Interface mutations in a minibinder against an ESAT-6-like protein

The starting design is a 94-residue, three-helix minibinder that lies along the helices of its target, an ESAT-6-like protein from Actinomycetes. All structures and mutation effects described here are computed, not measured in experiments.

Target sequence: MAGETSAQTSAMAEASRHVDNAGQALATIRGNIQQSIAATSSGYTSAAATLFRNTMTEWDGDFQKIIGGLERIREALTHTAKQYEATMEQERQSANQIASLLNGGGGI

Starting design: MTADEFSEAALDVMFAAMKIGLGMTAVAKLLANPDSDDDPDDVVDEIFDYYEDDFDEELDSISNEELKKRQKKRKKEVRKDAKKDVRKFAKELQ

A model of the two together, with the target as the first chain:
Amino acid sequence: MAGETSAQTSAMAEASRHVDNAGQALATIRGNIQQSIAATSSGYTSAAATLFRNTMTEWDGDFQKIIGGLERIREALTHTAKQYEATMEQERQSANQIASLLNGGGGI
Amino acid sequence: MTADEFSEAALDVMFAAMKIGLGMTAVAKLLANPDSDDDPDDVVDEIFDYYEDDFDEELDSISNEELKKRQKKRKKEVRKDAKKDVRKFAKELQ
Repeated sequence: MAGETSAQTSAMAEASRHVDNAGQALATIRGNIQQSIAATSSGYTSAAATLFRNTMTEWDGDFQKIIGGLERIREALTHTAKQYEATMEQERQSANQIASLLNGGGGI
Repeated sequence: MTADEFSEAALDVMFAAMKIGLGMTAVAKLLANPDSDDDPDDVVDEIFDYYEDDFDEELDSISNEELKKRQKKRKKEVRKDAKKDVRKFAKELQ
């Protein structure tokens, strides 16, 4: 029904804001991590430096997976929103065709 | 997927990122103060408390009434999980 599709389009716009806000939060968290690391002393022992690099490499890999996951969610959201818009456009075109038949059925 | 499912997924992503951010920041602080006898749990709590208002603002921007109950539970789990990861690091450091 047109009201349901319109309500879903509005809800999808809200979800789009939530995904965008999550992206901003990820950028903020990443910036805070970089500042905290830059603020730390560089006086690590050789063993501590190795453990740090291995740990950070593992967790940065996980953080990159999270960023990629959010991008996939955003892409799926965009696709779903376009499907709702296409459905509404098709319904509008069908209504216009009916209106044309009612108004222009006597055409020359 | 529904709009609510997309919003829930964004929350899940944000909580996963918060856990990793807490862990990475706590690890950096522990290495910056290797002679400190700070409890790793207290380091995580200090970082969480420092950023909690920012976290709450971002969570509020992507939550609704139904998700608020899960938000409170998820914050506790994030803190707990970050502490677990940081304890493992601290044990390996020693």

Binder helix 1 forms most of the interface. Near its beginning, F6 sits among target M12, I73, A76, L77 and T80, while further along I20, M24 and V27 gather around target W59. Helix 2 runs past target N21, A25 and N32, and helix 3 reaches target L51, T55 and W59. Each design mutates the binder and is compared with the template, the best design so far.

Grafting S7->H + F55->H onto the starting design greatly loosens its predicted grip on the target. S7 in helix 1 hydrogen-bonds to target H18, and F55 in helix 2 only grazes target I29. The mutant cannot be placed reliably on the target. Histidine may crowd target H18, but neither mutation can be singled out, and both are dropped.

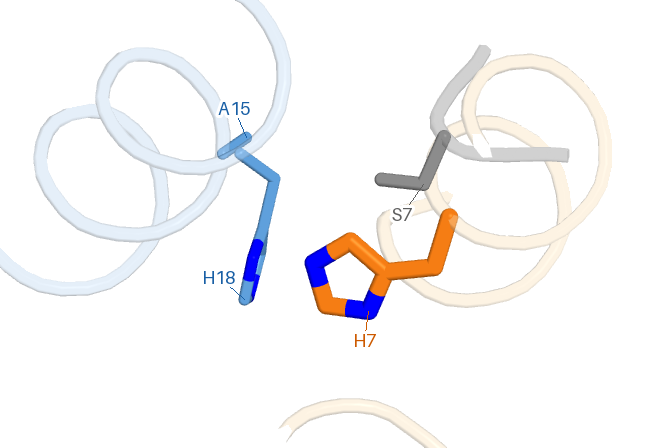
S7->H beside target A15 and H18, with the old side chain gray, the new one orange and target residues blue. Here and below, any dashes link polar atoms that lie close in one sampled model; the text follows the consensus of the predictions, so the two can differ.

With A9->L + S61->N in place, the binder is predicted to bind far more loosely. A9 in helix 1 rests against target I73, and S61 in helix 2 hydrogen-bonds to target N21. Both replacements are larger and may not fit, but no dependable complex emerges to show this. The template stands.

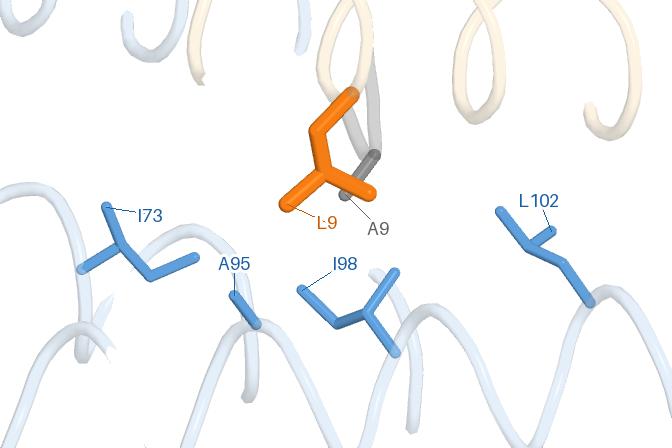
A9->L with target I73, A95, I98 and L102.

With the template as the baseline, F6->G sharply lowers predicted affinity. Glycine removes the ring that lies among target M12, I73, A76, L77 and T80, and the binding mode becomes uncertain. Lost hydrophobic packing and a more flexible helix are both plausible causes. The mutation is discarded.

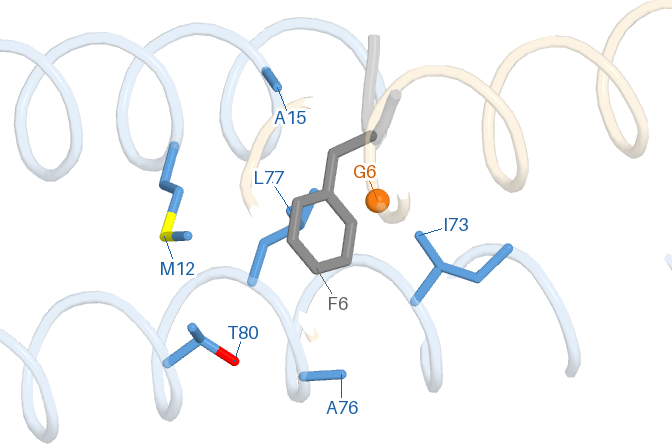
F6->G with target M12, I73, A76, L77 and T80.

After M14->N, the modelled binder holds on much more tightly than the template does. Methionine in helix 1 leans on target A25, whereas the shorter, polar asparagine only brushes A22 and A25. Binder A10 and L11 gain contact with target H18 as S7 loses its hydrogen bond there. Binder A28 shifts from target I37 to S36, and binder E58 leaves target A25. Since asparagine itself touches so little, the gain may come from letting the helices settle differently. This design becomes the template.

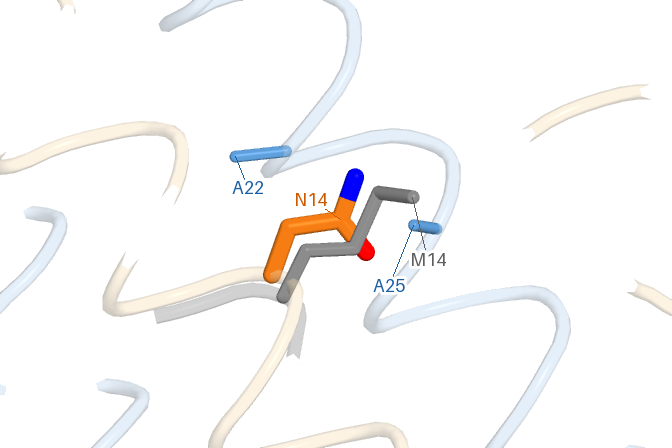
M14->N facing target A22 and A25.

Carrying A32->S + L93->F, the binder is expected to attach with about equal firmness. Late in helix 1, serine exchanges alanine's packing against target T40 for glancing contact with A39 and T40. In helix 3, phenylalanine keeps leucine's contact with target A48 and adds L51. The added contact brings the pair no net benefit, and neither mutation is kept.

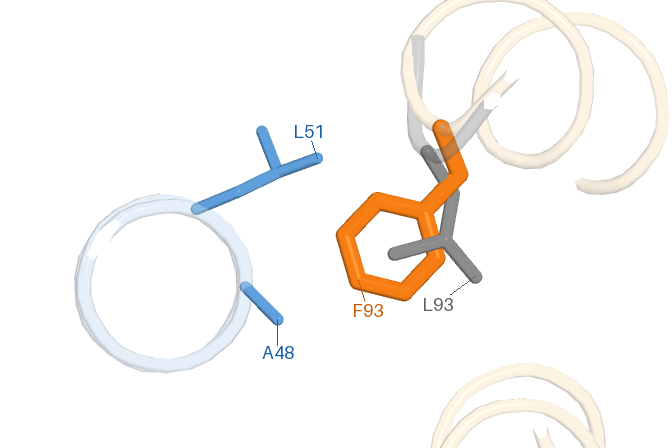
L93->F with target A48 and L51.

Grafting F6->A + S7->T onto the template loosens its predicted grip. F6 covers target A76, L77 and T80, but alanine reaches only L77. Threonine lies against target H18 as serine does. Binder L11 loses target H18, while binder V13 and D85 gain target I66 and W59, respectively. The missing ring is a likely cause, though this pair does not isolate it. The template is unchanged.

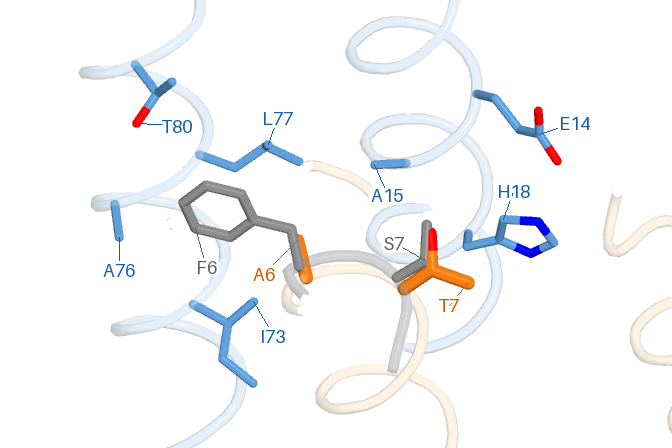
F6->A + S7->T with target H18, A76, L77 and T80.

Once A3->Q is introduced, the binder is predicted to bind far more loosely. A3, at the start of helix 1, sits against target A11 and M12. The mutant has no reliable docked arrangement, which suggests that a long, polar side chain fits this spot poorly. Alanine stays.

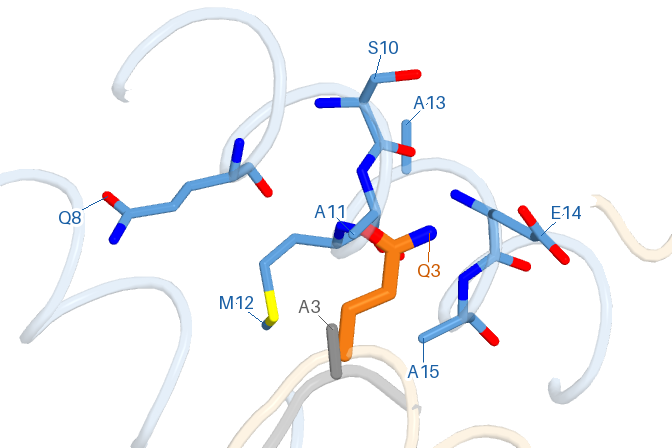
A3->Q laid onto the template's pose, near target A11, M12 and A15.

Relative to the template, A3->P + V13->L raises predicted affinity. Proline keeps the contacts with target A11 and M12, and its compact ring is generally tolerated in a helix's first turn. Further along helix 1, V13 touches target L26 and L70, whereas the longer leucine meets I66, G69 and L70. Binder M1 gains target I73, and binder I20 loses target I66. Leucine may fill the hollow left by target G69, which has no side chain, but the two effects cannot be separated. Both mutations join N14 in the template.

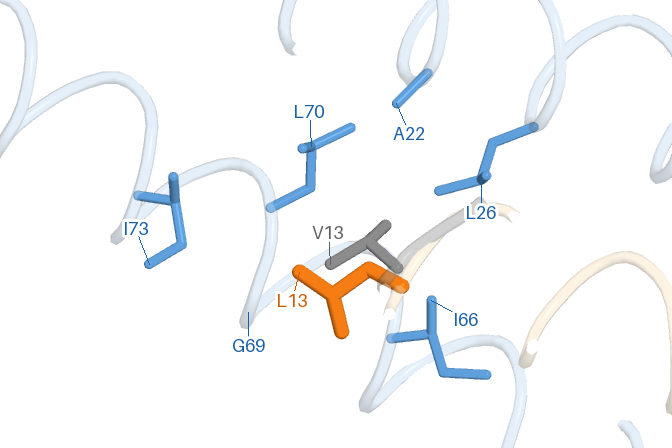
V13->L with target L26, I66, G69 and L70.

Carrying D85->N, the binder is expected to attach about as firmly as before. Both side chains lie against target W59 from helix 3. They are similar in shape, so the negative charge appears to matter little here. The template keeps D85.

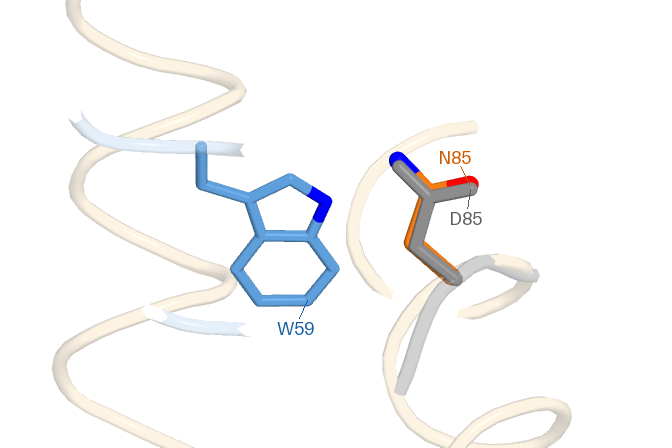
D85->N beside target W59.

Adding F6->E + E58->P to the template greatly loosens its modelled grip. Glutamate at position 6 still touches target A76 and L77, and it hydrogen-bonds to T80 and the L77 backbone. In helix 2, E58 hydrogen-bonds to target H18 and lies against H18 and N21, while proline scarcely reaches H18. Binder S7 regains its hydrogen bond to target H18. The new bonds apparently cannot offset a charge in a largely hydrophobic patch, a proline within a helix, or both. The pair is dropped.

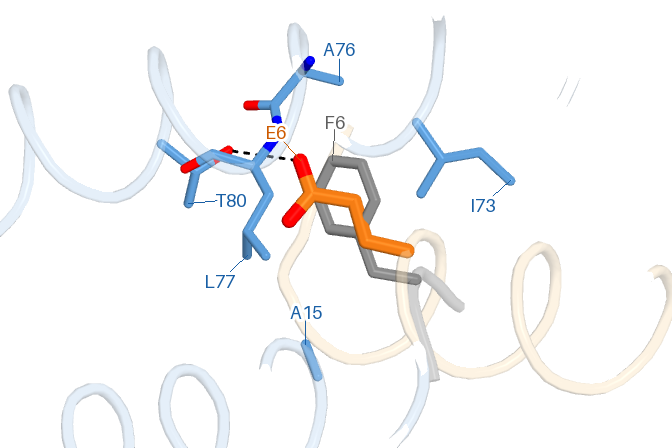
F6->E with target I73, A76, L77 and T80.

With I20->A + L93->M in place, the binder is predicted to bind far more loosely. I20 spans target W59, D62 and F63, of which alanine retains only F63. Methionine loses the contact of L93 with target A48 and finds no lasting replacement. A gap beside the target's central aromatic residues is a plausible cause, although position 93 may contribute. Neither mutation is kept.

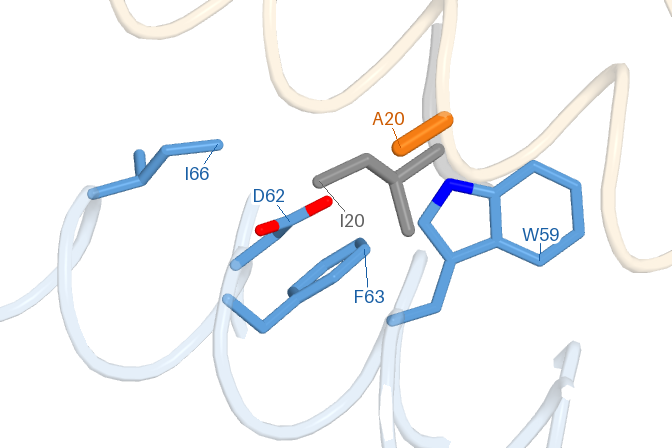
I20->A with target W59, D62, F63 and I66.

Against the same template, S7->T + G23->M keeps predicted affinity near baseline. Threonine preserves the contact with target H18, and methionine in helix 1 settles against target W59, which glycine hardly reaches. Among other shifts, binder F6 gains target M12, while binder A10 and L11 lose target H18. Gains and losses may cancel, and the template stands.

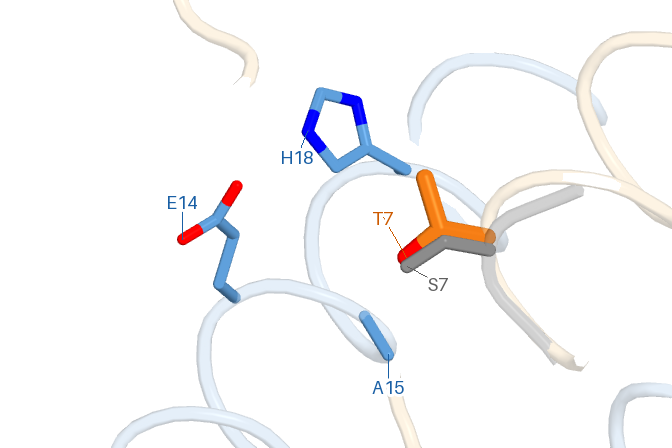
S7->T with target E14, A15 and H18.

After F6->L + L93->I, the modelled binder holds on more loosely than the template does. Leucine at position 6 keeps target A76 and L77 but loses T80, which instead hydrogen-bonds to the backbone of binder M1. Isoleucine at position 93 gives up target A48 and only skims L51. Packing thins at both sites, so either could be responsible. Both mutations are discarded.

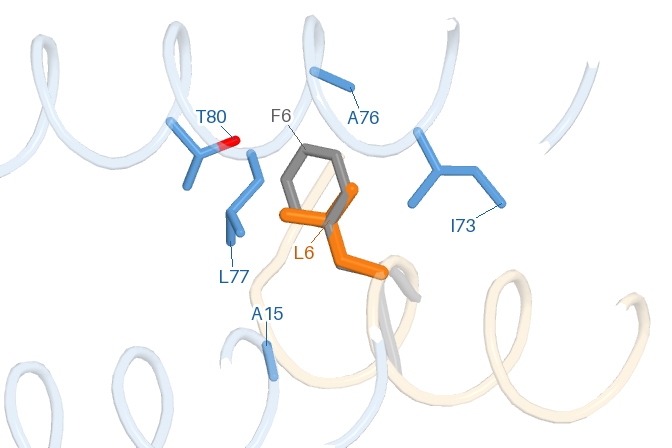
F6->L from the paired design, with target A76, L77 and T80.

Carrying S63->A, the binder is expected to attach less firmly. S63, in the loop after helix 2, hydrogen-bonds to target E14 through both backbone and side chain. Alanine keeps only the backbone bond, suggesting that the hydroxyl is a useful partner for the target's carboxylate. Serine stays.

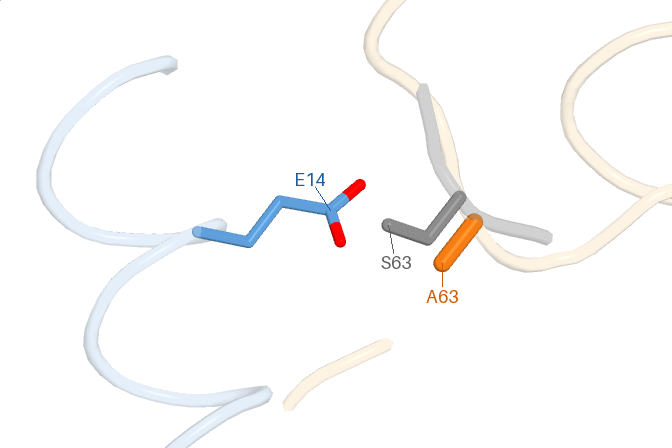
S63->A beside target E14.

Grafting F6->L alone onto the template loosens its predicted grip. Leucine again touches target A76 and L77 without reaching T80, so this loss needs no change at position 93. Hydrophobic character alone seems insufficient without the reach of the aromatic ring. The template keeps F6.

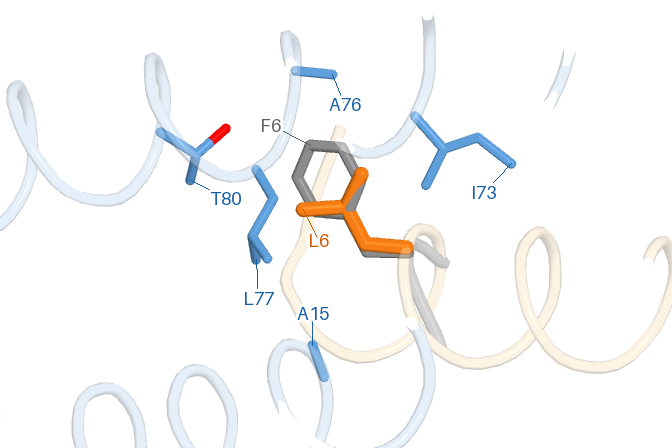
F6->L alone, with target I73, A76, L77 and T80.

Once E58->M + S63->D is introduced, the binder is predicted to bind more loosely. Methionine gives up the hydrogen bond to target H18 and the packing against H18 and N21. Aspartate keeps the backbone bond to target E14 but replaces serine's side-chain bond with a negative charge close to that glutamate. Lost hydrogen bonds and repulsion may both contribute, and the pair is dropped.

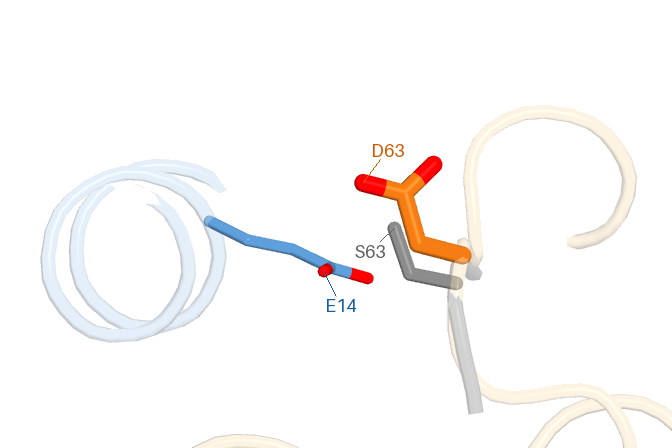
S63->D beside target E14.

With the template as the baseline, F6->A lowers predicted affinity. The ring's packing against target A76, L77 and T80 gives way to faint contact with A15, I73 and L77. Binder M1 gains target A76 and a backbone hydrogen bond to T80, but this apparently does not replace the ring. The mutation is not kept.

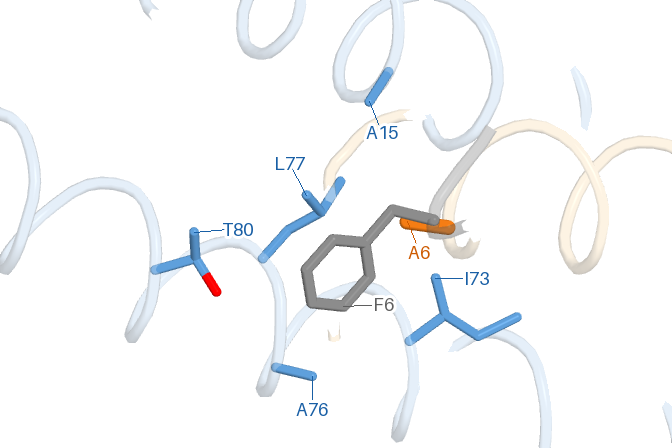
F6->A with target A15, I73, A76, L77 and T80.

After I20->L + S63->R, the modelled binder holds on about as tightly as the template does. Leucine preserves the contacts with target W59, D62 and F63. Arginine lacks serine's side-chain hydrogen bond to target E14, but it keeps the backbone bond and lies against the glutamate, where its positive charge may compensate. The template is unchanged.

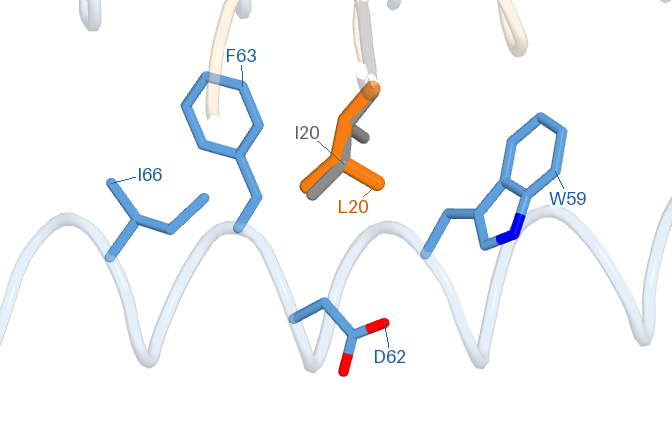
I20->L with target W59, D62, F63 and I66.

The best design overall carries A3->P + V13->L + M14->N. Its interface is modelled with confidence, and it is predicted to bind far more tightly than the starting design.

Final design: MTPDEFSEAALDLNFAAMKIGLGMTAVAKLLANPDSDDDPDDVVDEIFDYYEDDFDEELDSISNEELKKRQKKRKKEVRKDAKKDVRKFAKELQ

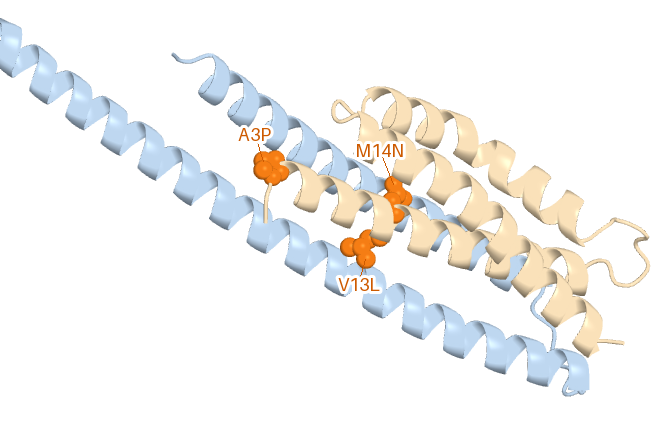
The final complex, with the target pale blue, the binder pale orange and the side chains changed by A3->P + V13->L + M14->N as orange spheres.

Against this target, the predictions favor a long binder helix with a well-fitted hydrophobic face. Position 6 prefers phenylalanine against target A76, L77 and T80, and position 20 suits isoleucine or leucine beside target W59 and F63. Binder M24, V27, L31 and F89 extend the hydrophobic surface, though they are never varied. At position 14, facing target A22 and A25, asparagine is strongly favored over methionine. A compact residue suits position 3, and proline there is favored in combination with leucine at 13.

On the polar flank, the predictions favor serine at binder position 63 beside target E14, with arginine tolerated alongside L20. They also support keeping binder E58 against target H18, although that evidence comes only from paired mutations. They argue against shrinking the residue at 6, placing glutamine at 3 or placing alanine at 63. With less certainty, they disfavor acidic residues at 6 and 63, alanine at 20 and proline at 58. Extra contact from larger residues at 23 or 93 brings no predicted gain in the combinations tried.